# Design review: an antibody Fv against a barstar domain-containing protein

The target was a bacterial barstar (barnase inhibitor) domain-containing protein.

Target sequence: MPHTATADPFGPVIFTYSRRQAIEDGVLVDVTEAAREAGFRIPVALSRNAWNRLVALPDGYRGFQDEAGRLWDVLWMARHHALRAADSDRVTMCVLVRDVRKDLRDSDRPPRRHFPIVAIGPGDHAEPVITIMFPEDD

Starting Fv, with VH and VL each numbered sequentially: VH: QVQLVQSGAEVKKPGASVKVSCKAFGYTFTKYTMHWVRQAPGQGLEWVGWILAKNGETNYAQKFQGRVTMTRDTSISTAYMELSRLRSDDTAVYYCARLSRLDPYFDIWGQGTMVTVSS VL: DIQMTQSPSSVSASVGDRVTIACRASESVSDYLNWYQQRPGKAPQLLIYAADDLDSGVPSRFSGSGSGTDFTLTINSLQPEDFATYYCQQSYSSPYTFGGGTKLEIK

All structures and outcomes here were predicted by computer, and none was measured.

## 1. VH P104A with VL D52P and D53N

Together, VH P104A, VL D52P and VL D53N were predicted to weaken binding relative to the start. VH P104 had rested against target I42 and P128, while VL D53 formed a salt bridge with target R41, which VL D52 only grazed. The variant could not be placed reliably. Lost packing, lost charge pairing or a proline-distorted CDR-L2 could each have contributed.

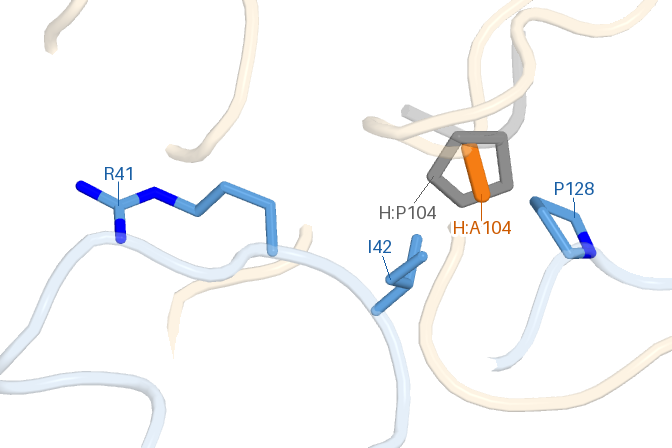
VH P104A near target R41, I42 and P128, with the old side chain gray, the new one orange and target residues blue. These views use one predicted model apiece and draw its polar contacts as dashes; the text goes by what most predictions agree on, which may be fewer bonds.

## 2. VH T33V

With VH T33V, the modelled interaction got stronger, making this the best design so far. Both side chains at this CDR-H1 position lay against target A126. Valine replaces a hydroxyl with a methyl, which may better suit that nonpolar neighbor. Elsewhere, VH W50 lost its hydrogen bond to the target H125 backbone, and VH R101 traded its salt bridge with target D89 for packing.

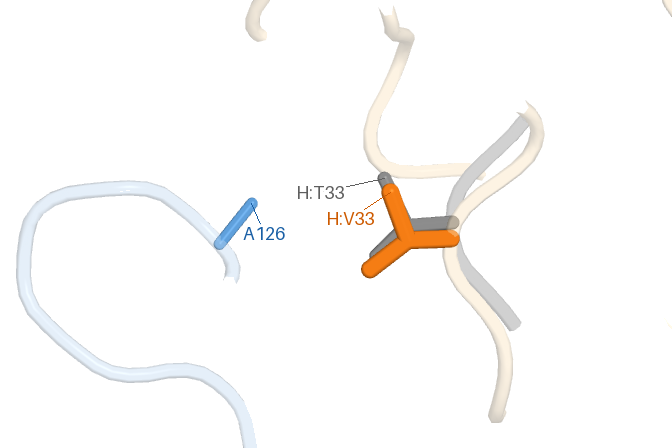
VH T33V beside target A126.

## 3. VH D103V

VH D103V left predicted affinity essentially unchanged and was not kept. The CDR-H3 aspartate had only brushed target R41, I42 and P128. Valine packed against target R41, but VH R101 stopped packing against target D89, so the changes may have offset each other.

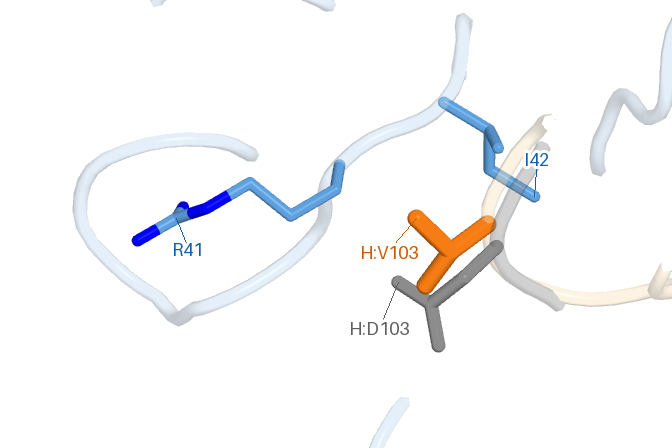
VH D103V beside target R41 and I42.

## 4. VH W50V and S100L

Combining VH W50V and S100L was predicted to diminish binding sharply. VH W50 in CDR-H2 had covered target H125 and A126, whereas VH S100 in CDR-H3 scarcely reached target P128. No dependable pose emerged. Losing the broad indole ring was a plausible cause, though this variant did not separate the edits.

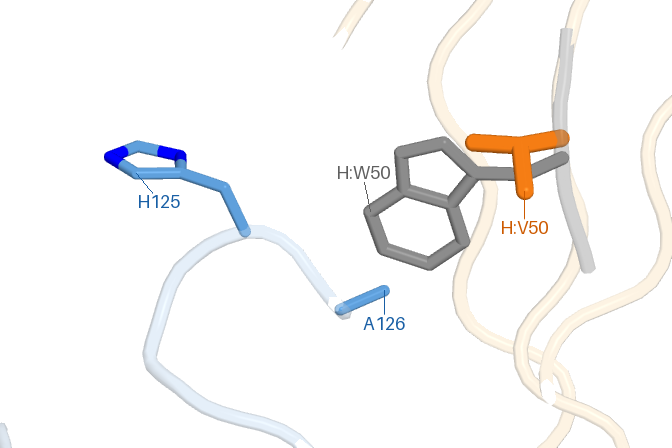
VH W50V near target H125 and A126, with the variant overlaid on the earlier design's pose.

## 5. VH W50L

On its own, VH W50L underperformed badly in silico. The complex was too uncertain to assign new contacts. Leucine preserved hydrophobic character, so the surface at target H125 and A126 seemed to need more than that, perhaps tryptophan's size and flat face.

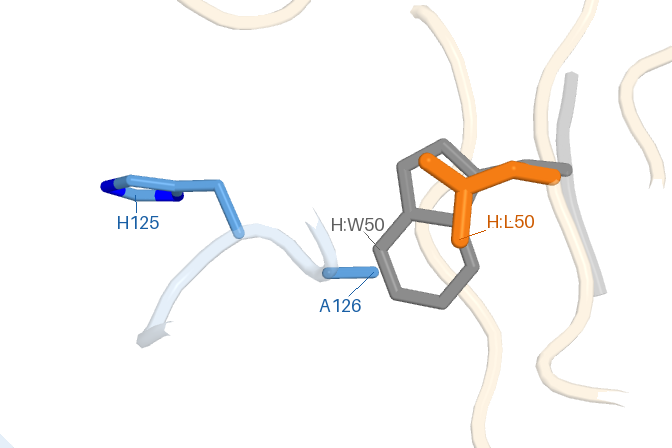
VH W50L beside target H125 and A126.

## 6. VH V33F

Predicted affinity decreased steeply with VH V33F. Valine had sat against target A126, and the phenylalanine variant had no convincing placement. Since both threonine and valine fitted here, the space probably suited a small branched side chain and could not hold a ring.

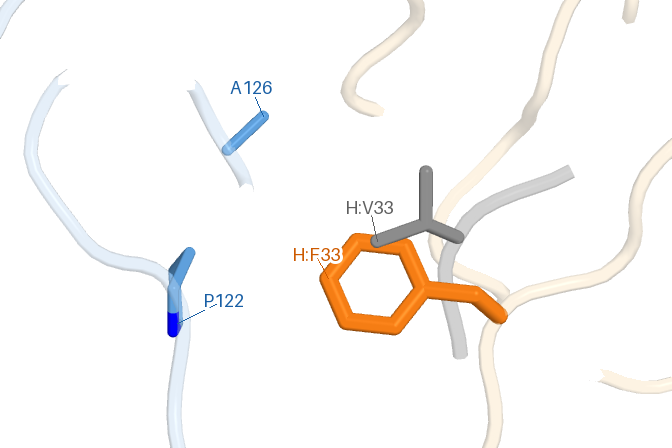
VH V33F near target P122 and A126.

## 7. VH T28K with VL D31I

VH T28K and VL D31I were jointly predicted to boost binding, and both joined VH V33 in the best design so far. In CDR-H1, VH K28 kept the backbone hydrogen bond to target D87 and added packing against it. In CDR-L1, VL I31 gave up salt bridges with target R36 and R41 and packed against R36, whose long side chain offers nonpolar surface as well as charge. Either edit could have supplied the gain.

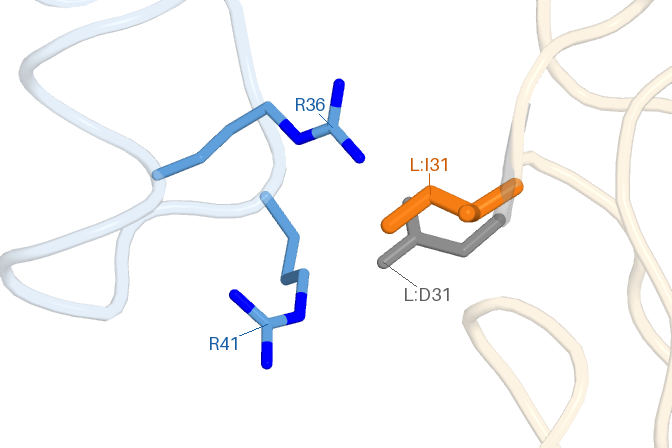
VL D31I beside target R36 and R41.

## 8. VH Y32W and R101F

The modelled interaction got much weaker with VH Y32W and R101F. VH Y32 had packed against target D87 and hydrogen-bonded to it. VH R101 in CDR-H3 had hydrogen-bonded to the backbone of target S88 and I120 while lying against I120. The new arrangement was unresolved, but tryptophan lacks tyrosine's hydroxyl and a phenyl ring cannot replace arginine's hydrogen bonds, so both edits were suspect.

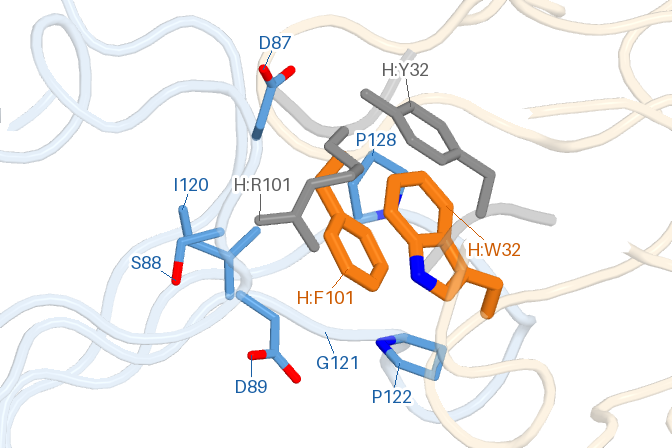
VH R101F and Y32W near target D87, S88, D89 and I120.

## 9. VH R101L and D103I

Pairing VH R101L with D103I was predicted to weaken binding greatly. No trustworthy pose was found. Leucine could in principle pack against target I120, but its side chain cannot donate hydrogen bonds to the target backbone. VH D103 had made only glancing contacts, yet its replacement could also have mattered.

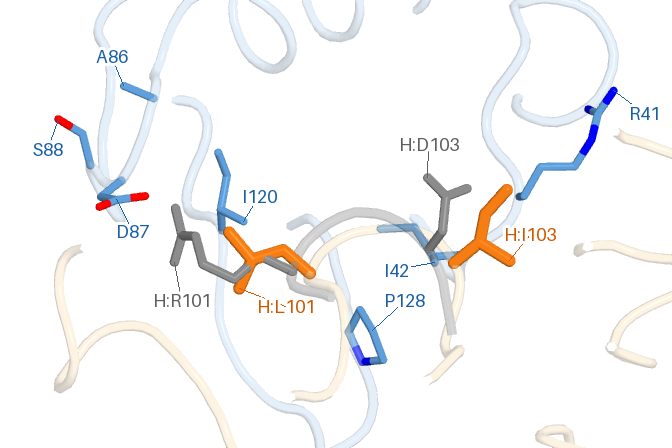
VH R101L and D103I, overlaid on the earlier design's pose, near target R41, I42, S88 and I120.

## 10. VH S100D and L102V

The variant carrying VH S100D and L102V underperformed by a wide margin in silico. VH L102 had nestled against target A82, L83 and I120, of which valine retained only A82. VH D100, like the serine, skimmed target P128. New links from VH R101 to the target D87 backbone and from VH D103 to target R79 did not compensate. Reduced packing or a charge beside a nonpolar surface might have been responsible.

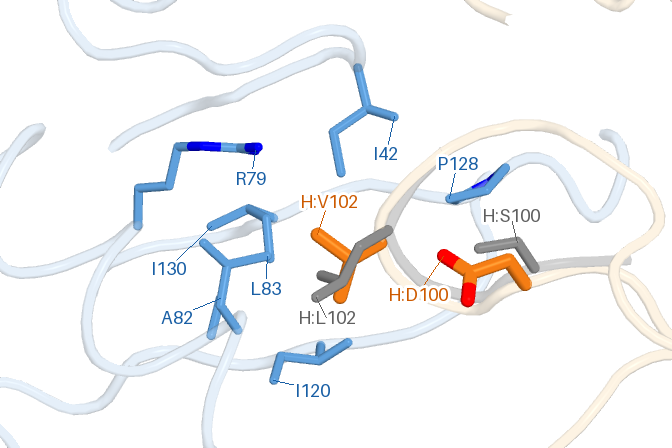
VH L102V and S100D near target R79, A82, L83, I120 and P128.

## 11. VH Y27L and R101H

VH Y27L with R101H brought a large decrease in predicted affinity. VH Y27 in CDR-H1 had hardly touched target D87, and the variant's contacts could not be read reliably. Histidine can form hydrogen bonds but may have been too short to reach the target backbone at S88 and I120. An effect of VH Y27L on loop shape was also possible.

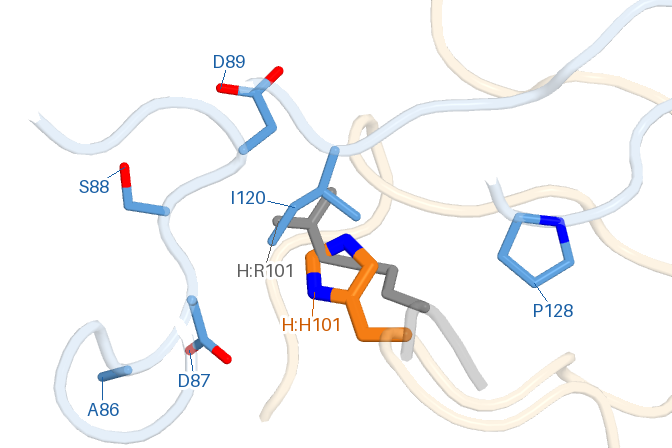
VH R101H near target D87, S88, D89 and I120.

## 12. VH D103T

The single edit VH D103T was predicted to diminish binding severely. It yielded no credible pose, and the aspartate's faint contacts with target R41, I42 and P128 did not explain the loss. Similarly sized valine had been tolerated, although before VH T28K and VL D31I were added.

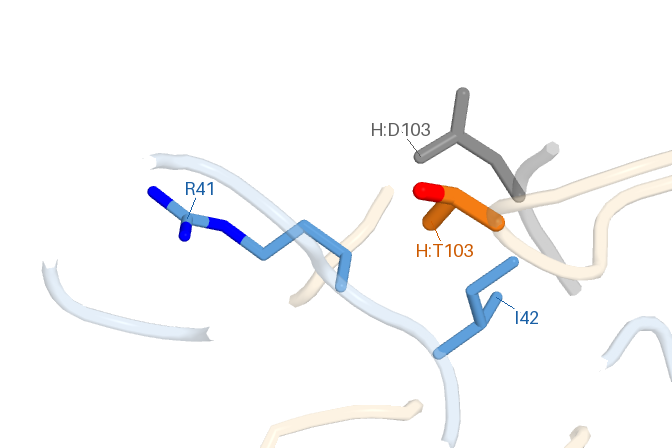
VH D103T near target R41 and I42, superimposed on the earlier design's pose.

## 13. VH R101Y with VL D53K and S94D

With VH R101Y, VL D53K and VL S94D, the modelled interaction got far weaker. The edits removed the arginine that gripped the target backbone, reversed the charge paired with target R41, and put an acid where VL S94 in CDR-L3 had met target H125. Repulsion from target R41 was plausible, but the pose was uncertain and no edit could be singled out.

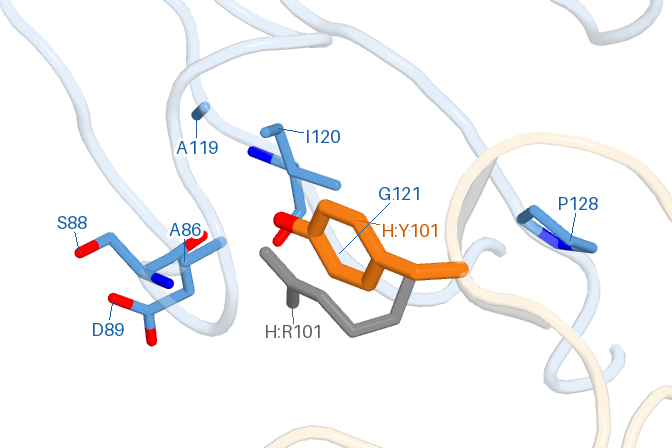
VH R101Y near target A86, S88, D89 and I120, laid over the earlier design's pose.

## 14. VH D103E

VH D103E was predicted to strengthen binding and entered the best design so far. Glutamate kept the charge and added length, yet remained just as peripheral to target R41, I42 and P128. Its own contacts did not explain the gain, though new packing between VH R101 and target D87 suggested a subtle adjustment of CDR-H3.

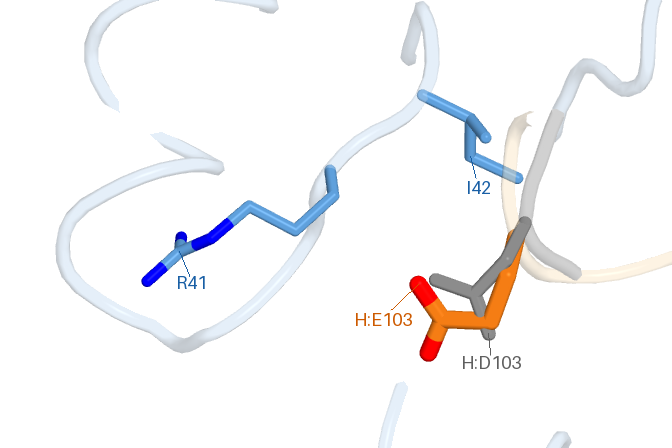
VH D103E beside target R41 and I42.

## 15. VH E103Y

After VH E103Y, predicted affinity decreased drastically, so glutamate stayed. The variant could not be positioned with confidence. Glutamate had only skirted target R41, I42 and P128, and a bulky ring may have crowded that edge. Charge loss alone was a doubtful explanation, given the earlier tolerance of valine.

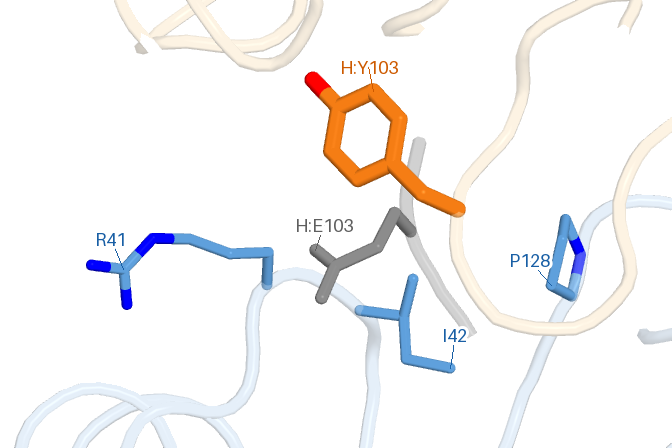
VH E103Y near target R41, I42 and P128.

## 16. VH K28Q and L102V with VL Y96H

The combination of VH K28Q, VH L102V and VL Y96H outperformed the best design so far in silico and was kept. VH V102 packed against target A82, L83 and A86, exchanging leucine's contact with I120 for A86. VH Q28 retained only a light touch on target D87, and VL H96 lost tyrosine's marginal contacts with target E127 and P128. Packing of VH K31 and R101 against target D87, and of VL S94 against target H125, also disappeared.

These changes, mostly losses, did not account for the gain. The tolerance of VH V102 here did point to VH S100D as the likelier liability in variant 10, although the backgrounds differed.

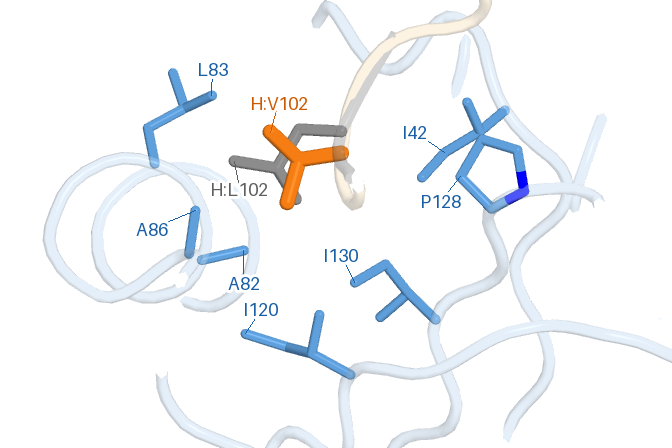
VH L102V near target A82, L83, A86 and I120.

## The resulting design and what the target favors

Variant 16 was the best overall, with predicted binding far stronger than at the start. It carried VH T28Q, T33V, L102V and D103E, plus VL D31I and Y96H.

Final sequence: VH: QVQLVQSGAEVKKPGASVKVSCKAFGYQFTKYVMHWVRQAPGQGLEWVGWILAKNGETNYAQKFQGRVTMTRDTSISTAYMELSRLRSDDTAVYYCARLSRVEPYFDIWGQGTMVTVSS VL: DIQMTQSPSSVSASVGDRVTIACRASESVSIYLNWYQQRPGKAPQLLIYAADDLDSGVPSRFSGSGSGTDFTLTINSLQPEDFATYYCQQSYSSPHTFGGGTKLEIK

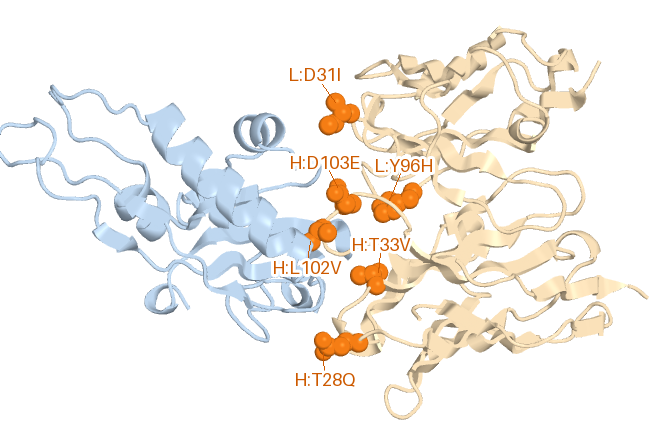
The whole final complex, with the target pale blue, the binder pale orange and side chains that differ from the start as orange spheres.

The predictions favored arginine at VH 101, a long hydrogen-bond donor that engaged the target backbone at A86, D87, S88 and I120 and formed a salt bridge with D89. Every variant replacing it fared far worse, though each carried other edits. Alongside it, VH Y32 hydrogen-bonded to target D87 and VH K31 paired with target D89.

For packing, the preferred design placed tryptophan at VH 50 over target H125 and A126, compact valine at VH 33 against A126, and an aliphatic residue at VH 102 against target A82 and L83. VH L52 and L99 covered target P122 and P128, respectively. Target R41 met acidic VL D53, with packing from VL Y49, VL A50 and VH P104, while target R36 accepted nonpolar VL I31. At VH 103, glutamate did best.

The predictions argued against a smaller aliphatic residue at VH 50, a bulky ring at VH 33, and threonine or tyrosine at VH 103. Less certainly, because those edits were never isolated, they disfavored an acid at VH 100 and the loss of VH P104 or VL D53.